# Side-chain substitutions in a minibinder against a LytTR family regulator

The target was a LytTR family transcriptional regulator from Carboxylicivirga.

Target sequence: MKKSTLILECQNQVQRIKCQHIVYLQYQQGAIRIWLNNNTQKQHSKSLRVVEQSLPDNFVKINRNVIINLHYLSAYFKTSQKVVLENGVEFDVSRRNASPLLGKILLLT

Starting binder sequence: GIENMNVKMSFKEFRKKLLNFIKENSPSLYEEAKLIAEDVREEIKGDIVLIDAETFSQLVHALDLEDESIKEKFYRALAQ

In silico complex, binder last:
Amino acid sequence: MKKSTLILECQNQVQRIKCQHIVYLQYQQGAIRIWLNNNTQKQHSKSLRVVEQSLPDNFVKINRNVIINLHYLSAYFKTSQKVVLENGVEFDVSRRNASPLLGKILLLT
Amino acid sequence: GIENMNVKMSFKEFRKKLLNFIKENSPSLYEEAKLIAEDVREEIKGDIVLIDAETFSQLVHALDLEDESIKEKFYRALAQ
Repeated sequence: MKKSTLILECQNQVQRIKCQHIVYLQYQQGAIRIWLNNNTQKQHSKSLRVVEQSLPDNFVKINRNVIINLHYLSAYFKTSQKVVLENGVEFDVSRRNASPLLGKILLLT
Repeated sequence: GIENMNVKMSFKEFRKKLLNFIKENSPSLYEEAKLIAEDVREEIKGDIVLIDAETFSQLVHALDLEDESIKEKFYRALAQ
């Protein structure tokens, strides 16, 4: 079953995050940072590779460090290979992820 | 140590060190390592790769090298 909820387990708590609230996930400084639509973040020590397996199909990897939620995609600039999210954040799209990204964007329209 | 890492090398040298390390220590990731090198090539301007602590951490993460023994070997291979 595809997950609608991402489960984060820490030493003394388990948190549930509705995937619809996730804008993007980014590996940075030894941790996954999960940015939410209320402008807050959660941190977790699991790898993006592991977390990606639990995310629904509207999440797409755009480079080795970043997974975005296509529901929050504002624009994809094919010439410069950049995405802009609804919160104004921009990310570069790596060459090898560009074609899969475009394919997903077109399918979810 | 790793936390103070600030290493510069040509892209050619970086690619050689990376692929040799992966071939020796994690050969199942050799094709992924080639793709990571291509990502680095497109990210740099010119020919010089700068590897600071954050870049090193990102490489370790991308290549599943989080085991402390393997990570230290990787650091030494790049920092030489």

All structures and binding outcomes here were computed; none came from an experiment.

## Contacts with the target's Tyr27, Arg95 and Arg96

Round 1 made two substitutions in the starting binder, S57R and S69K. Ser57, in helix 3, had hydrogen-bonded to the target's Tyr27, while Ser69, in helix 4, had no stable contact. On a quick computational pass, the pair seemed to hurt binding, and the starting design remained the baseline. The variant could not be placed reliably on the target, so neither substitution could be singled out.

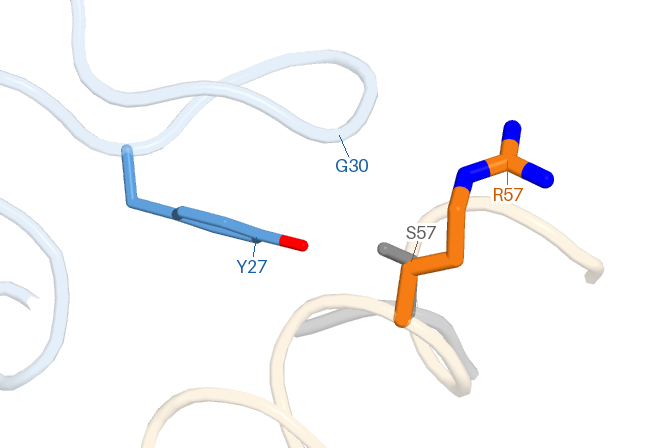
S57R near the target's Tyr27 and Gly30, with the old side chain gray, the new one orange and target residues blue. Throughout, dashed lines are the polar contacts of just the one model drawn; the text follows the consensus of the predictions, so the two can differ.

Round 2 combined E32A and E42V in helix 2. Glu32 had formed a salt bridge with the target's Arg96, and Glu42 had rested against its Ser94 and Arg95, hydrogen-bonding to the Arg95 backbone. It seemed that the pair left predicted affinity lower, and it was dropped. No dependable binding arrangement emerged. Removing acids that faced arginines probably cost electrostatic attraction.

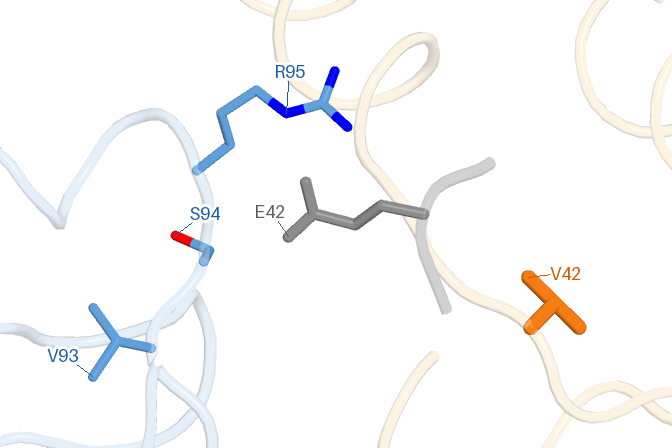
E42V, overlaid on the earlier design's pose, with the target's Val93, Ser94 and Arg95.

Round 3 paired S26K, at a loop position with no regular target contact, with S57R, again replacing the serine bonded to the target's Tyr27. The modelled interface was plausibly about as stable as before, and the baseline stood. Lys26 found no partner, and Arg57 only grazed the target's Tyr27 and Gly30. The serine's hydrogen bond therefore appeared dispensable, at least in this combination.

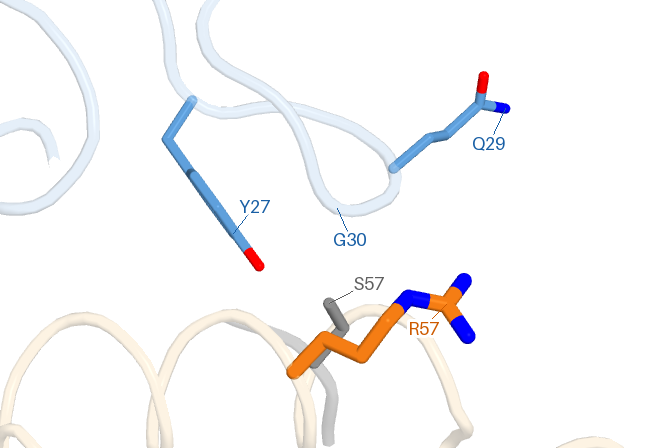
S57R with the target's Tyr27, Gln29 and Gly30.

Round 4 introduced E32R, L35V and E42H. Glu32 and Leu35 had met the target's Arg96, by salt bridge and packing respectively, and Glu42 had lain against its Ser94 and Arg95. This form of the binder was predicted to grip less tightly and was set aside. Its placement was uncertain. Charge repulsion at position 32, reduced packing at 35 and the missing acid at 42 could each have contributed.

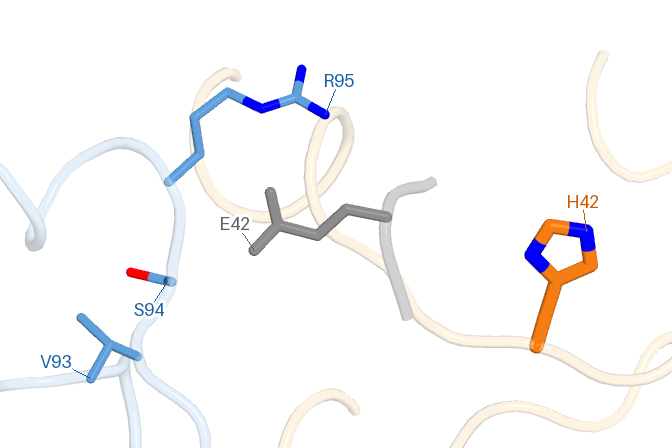
E42H, superimposed on the earlier design's pose, with the target's Val93, Ser94 and Arg95.

## Contacts with the target's Gln29 and Arg49

Round 5 considered E54R alone. Glu54, in helix 3, had packed against the target's Gln29 and hydrogen-bonded to its backbone. Relative to the baseline, predicted affinity was lowered, so glutamate stayed. The variant gave no trustworthy complex. Arginine is longer and donates hydrogen bonds where glutamate accepts them, so it probably could not reproduce the backbone contact.

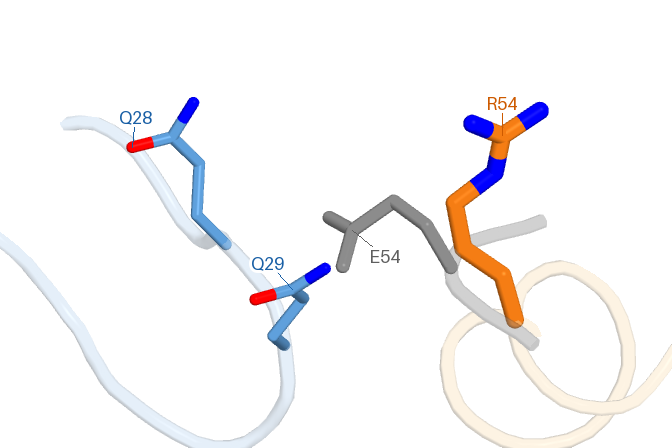
E54R beside the target's Gln28 and Gln29.

Round 6 made D64E and E66L in the loop after helix 3. Asp64 had formed a salt bridge with the target's Arg49, and Glu66 had brushed its Tyr27. Our calculations indicated that the pair disfavored complex formation, and it was not kept. The binder's position was left unresolved. Lengthening the acid may have misaligned the salt bridge, although the new leucine could also have been responsible.

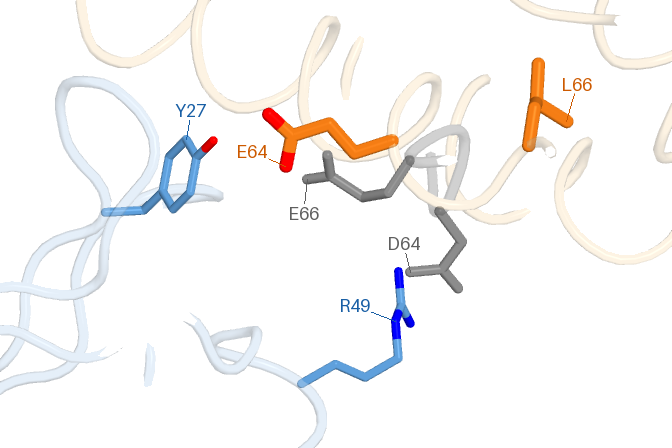
D64E and E66L, laid onto the earlier design's pose, with the target's Tyr27 and Arg49.

## Helices 2 and 3 and their surroundings

Round 7 tested I51L in the binder's second strand, where Ile51 had no lasting target contact. A first look at the prediction suggested that it helped binding, and the variant became the baseline. Leu51 also stayed clear of the target, but the binder's Ala62 now packed against the target's Arg64. Moving a branch point within a hydrophobic side chain may have adjusted how helix 3 sat.

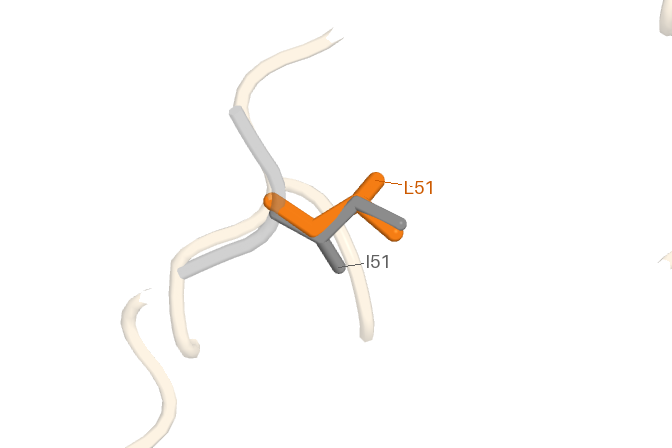
I51L, with no target residue near enough to draw.

Round 8 joined E42W with Q58H. Glu42 had contacted the side chain and backbone of the target's Arg95, while Gln58, in helix 3, had packed on its Tyr27 and Asn65 and hydrogen-bonded to Asn65. The pair appeared to leave computed affinity far lower and was discarded. No credible docked structure resulted. Rigid rings may have fitted poorly where flexible polar side chains had been, though their separate effects were unknown.

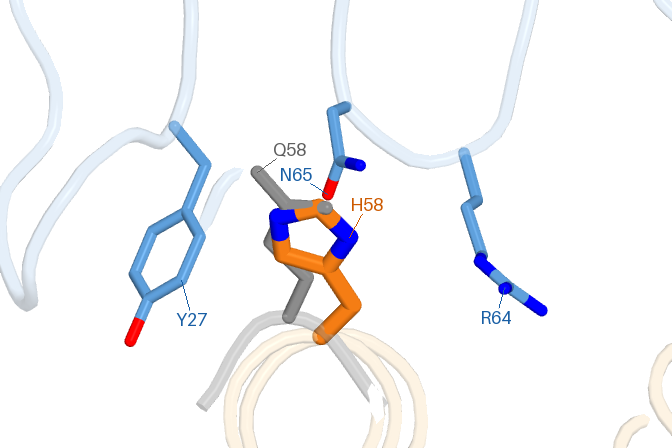
Q58H with the target's Tyr27, Arg64 and Asn65.

Round 9 combined F56I and S57R in helix 3. Phe56 had no persistent target contact, and Ser57 still bonded to the target's Tyr27. The predicted interface was plausibly less stable, so the baseline was unchanged. Ile56 made no steady contact, and Arg57 skimmed the target's Tyr27 and Gly30. Since round 3 had tolerated S57R, altered internal packing at position 56 was a reasonable but unproven suspect.

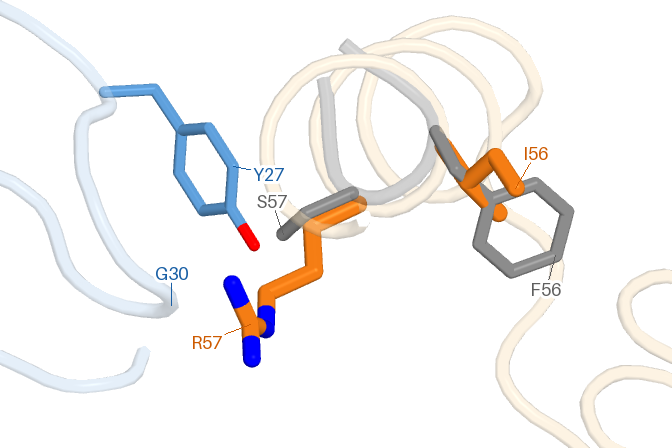
F56I and S57R near the target's Tyr27 and Gly30.

Round 10 made E66H, at a loop residue that in this baseline lightly touched the target's Ser47. The His66 form was expected to grip about as tightly and was not adopted. Histidine made the same marginal contact, suggesting that this position at the rim did not depend on a negative charge.

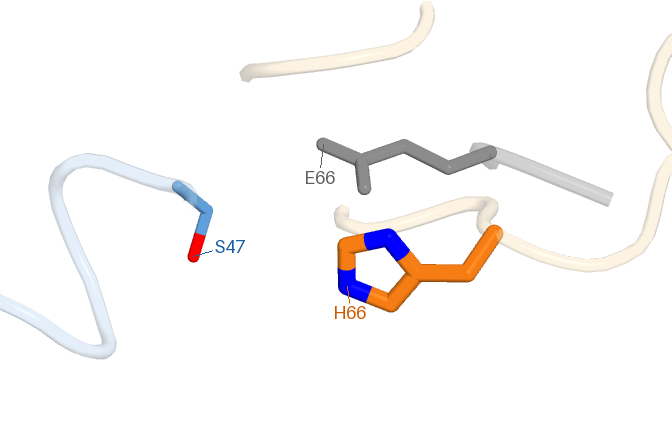
E66H beside the target's Ser47.

Round 11 examined E42I by itself, replacing the glutamate that packed against the target's Arg95 and bonded to its backbone. Predicted affinity fell far below the baseline, and Glu42 was retained. The complex could not be modelled with confidence. This round isolated position 42: a branched hydrocarbon can neither accept a hydrogen bond nor complement arginine's charge, which probably explained the loss.

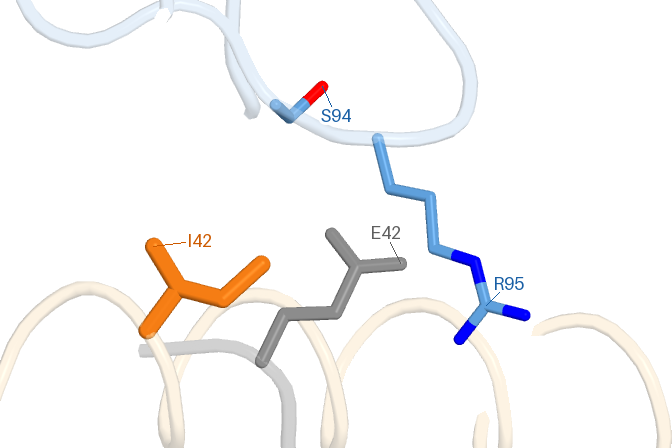
E42I with the target's Ser94 and Arg95.

Round 12 brought together L29M, I36V and S57R. The binder's Leu29, in a loop, had no stable contact; Ile36, in helix 2, had grazed the target's Arg64 and Arg96; and Ser57 had bonded to its Tyr27. The calculations indicated that the combination disfavored complex formation, and it was dropped. With no reliable placement to inspect, the contacts offered no explanation.

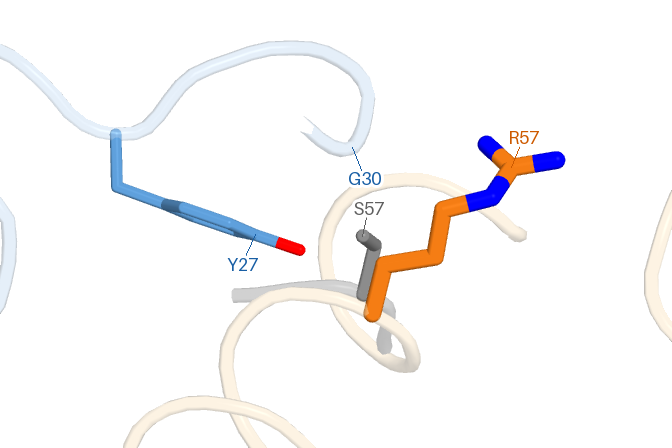
S57R shown against the target's Tyr27 and Gly30.

Round 13 made F11Y in helix 1, with A53G and V60A in helix 3. None of the original residues had touched the target consistently. On a quick computed comparison, the set seemed to help binding greatly, and it became the baseline. The replacements made no steady contacts either, and the hydrogen bonds from Glu42 to the target's Arg95 backbone and from Ser57 to its Tyr27 disappeared. The contacts did not explain the gain. Smaller side chains may have let helix 3 settle differently, but no single substitution could be credited.

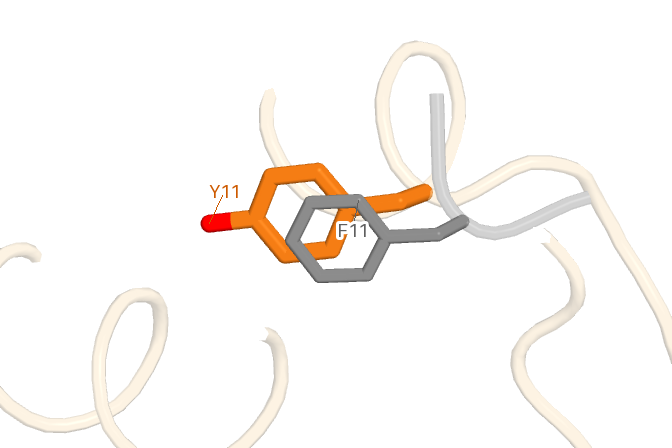
F11Y, with no target residue within drawing range.

## Contacts with the target's Gln29, Arg49, Arg64 and Arg95

Round 14 tested E54D, shortening the acid that packed on the target's Gln29 and bonded to its backbone. This appeared to leave predicted affinity lower, so Glu54 stayed. Asp54 preserved both interactions, but the binder's His61 stopped packing on the target's Leu48. Reaching the same partner with a shorter side chain may have shifted helix 3. Taken with round 5, this suggested that both length and chemistry mattered here.

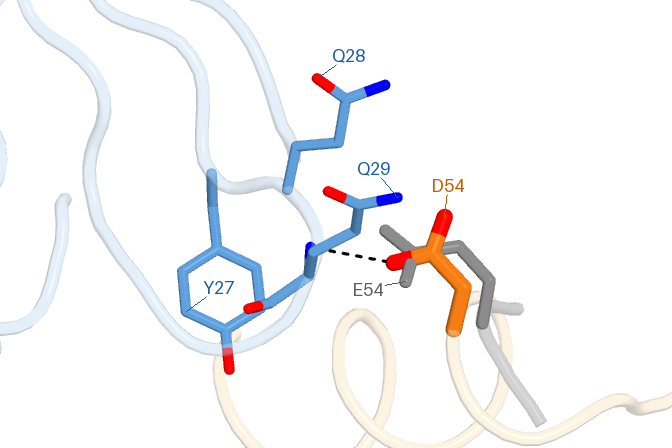
E54D with the target's Tyr27, Gln28 and Gln29.

Round 15 paired L29W with E43D. The binder's Leu29 by now brushed the target's Arg49, and Glu43, in helix 2, formed a salt bridge with its Arg64. The modelled interface was plausibly far less stable, and the pair was rejected. Yet Trp29 packed on Arg49 and Asp43 kept the salt bridge, so the contacts did not account for the result. Crowding by tryptophan or strain from the shorter acid was possible.

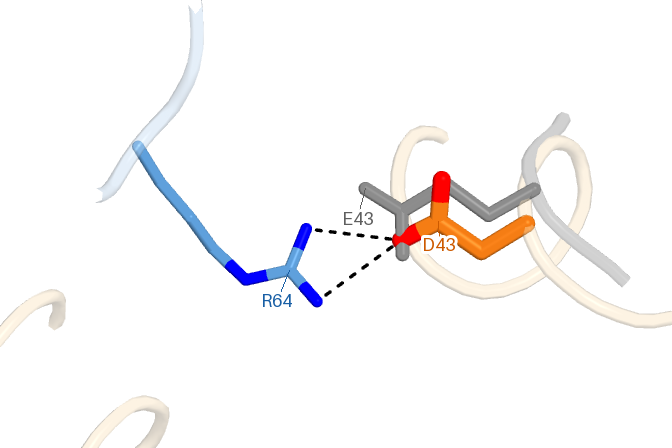
E43D beside the target's Arg64.

Round 16 combined E43P, Q58D and D64E. The binder's Glu43 had paired with the target's Arg64, Gln58 with its Tyr27 and Asn65, and Asp64 with its Arg49. This form was predicted to grip far less tightly and was not carried forward. It had no well-defined position on the target. Proline removed a charge and probably disturbed helix 2, but the other substitutions also altered established contacts.

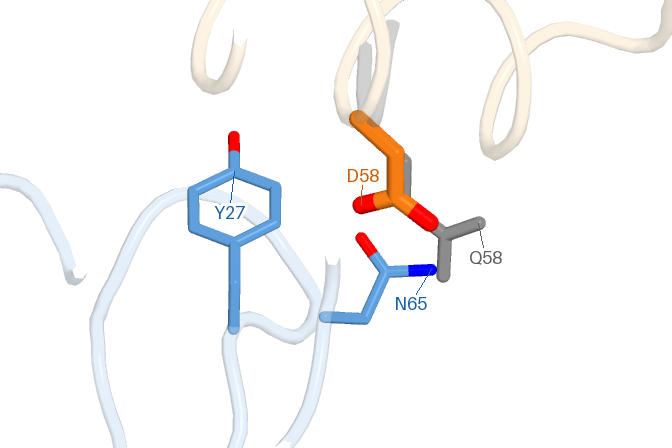
Q58D, overlaid on the earlier design's pose, with the target's Tyr27 and Asn65.

Round 17 considered K12E and L29M. Lys12, in helix 1, had no regular target contact, and Leu29 had only glanced off the target's Arg49. Predicted affinity was raised, and this variant became the baseline. Glu12 stayed away from the target, and Met29 touched Arg49 just as lightly. A more negative binder may have suited the arginine-rich site, or flexible methionine may have fitted better; the round did not separate these possibilities.

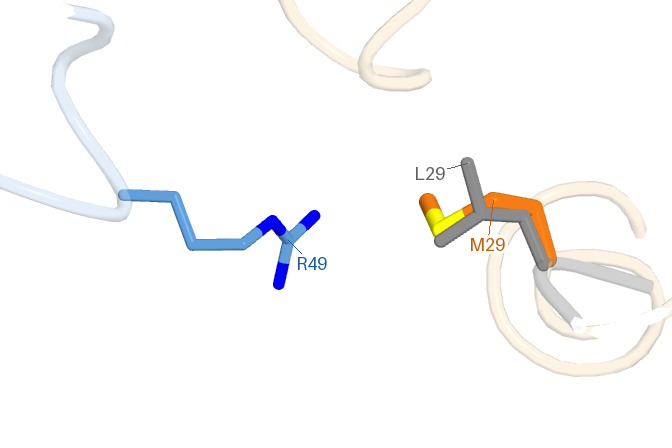
L29M near the target's Arg49.

Round 18 made E42D, where Glu42 still packed on the target's Arg95. Our calculations indicated that the substitution was roughly neutral toward complex formation, and the baseline was kept. Asp42 formed a salt bridge with Arg95, perhaps compensating for reduced packing. Alongside round 11, this suggested that an acid mattered more here than its exact length.

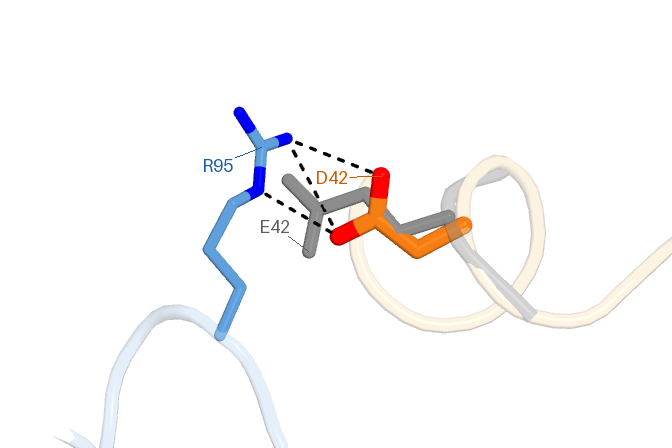
E42D with the target's Arg95.

## The interface as a whole

The best design was the baseline from round 17, carrying F11Y, K12E, L29M, I51L, A53G and V60A. Its interface was modelled with confidence, and its predicted binding was far better than that of the starting design.

Final binder sequence: GIENMNVKMSYEEFRKKLLNFIKENSPSMYEEAKLIAEDVREEIKGDIVLLDGETFSQLAHALDLEDESIKEKFYRALAQ

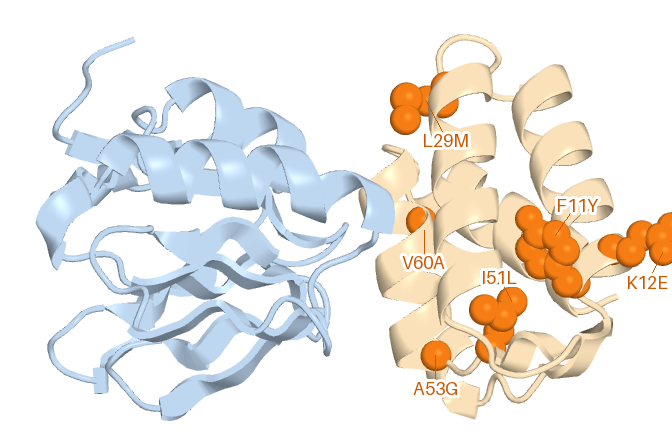
The whole final complex, with the target pale blue, the binder pale orange and side chains that differ from the start as orange spheres.

The predictions favored a binder that met this target's arginines with acids. On helix 2, Glu32 and Asp39 formed salt bridges with the target's Arg96, with Leu35 packing alongside. Glu42 lay against the target's Arg95, where aspartate also served, and Glu43 paired with its Arg64. In the binder's loop, Asp64 engaged the target's Arg49.

On helix 3, the favored side chains combined packing with hydrogen bonding: Glu54 at the target's Gln29, Gln58 at its Tyr27 and Asn65, and His61 at its Tyr27, Ser47 and Leu48. The small Ala62 packed on the target's Arg64 and bonded to its Arg49 through the backbone. Asp39, His61 and Ala62 were never varied, so their importance rested on modelled contacts alone.

The predictions most clearly argued against isoleucine at binder position 42, and against arginine or a shorter acid at 54. Substitutions at 32, 35, 43, 58 and 64 also fared poorly, though only combinations were tested. Overall, the predictions favored preserving the acidic and polar contact residues while adjusting the positions behind and around them.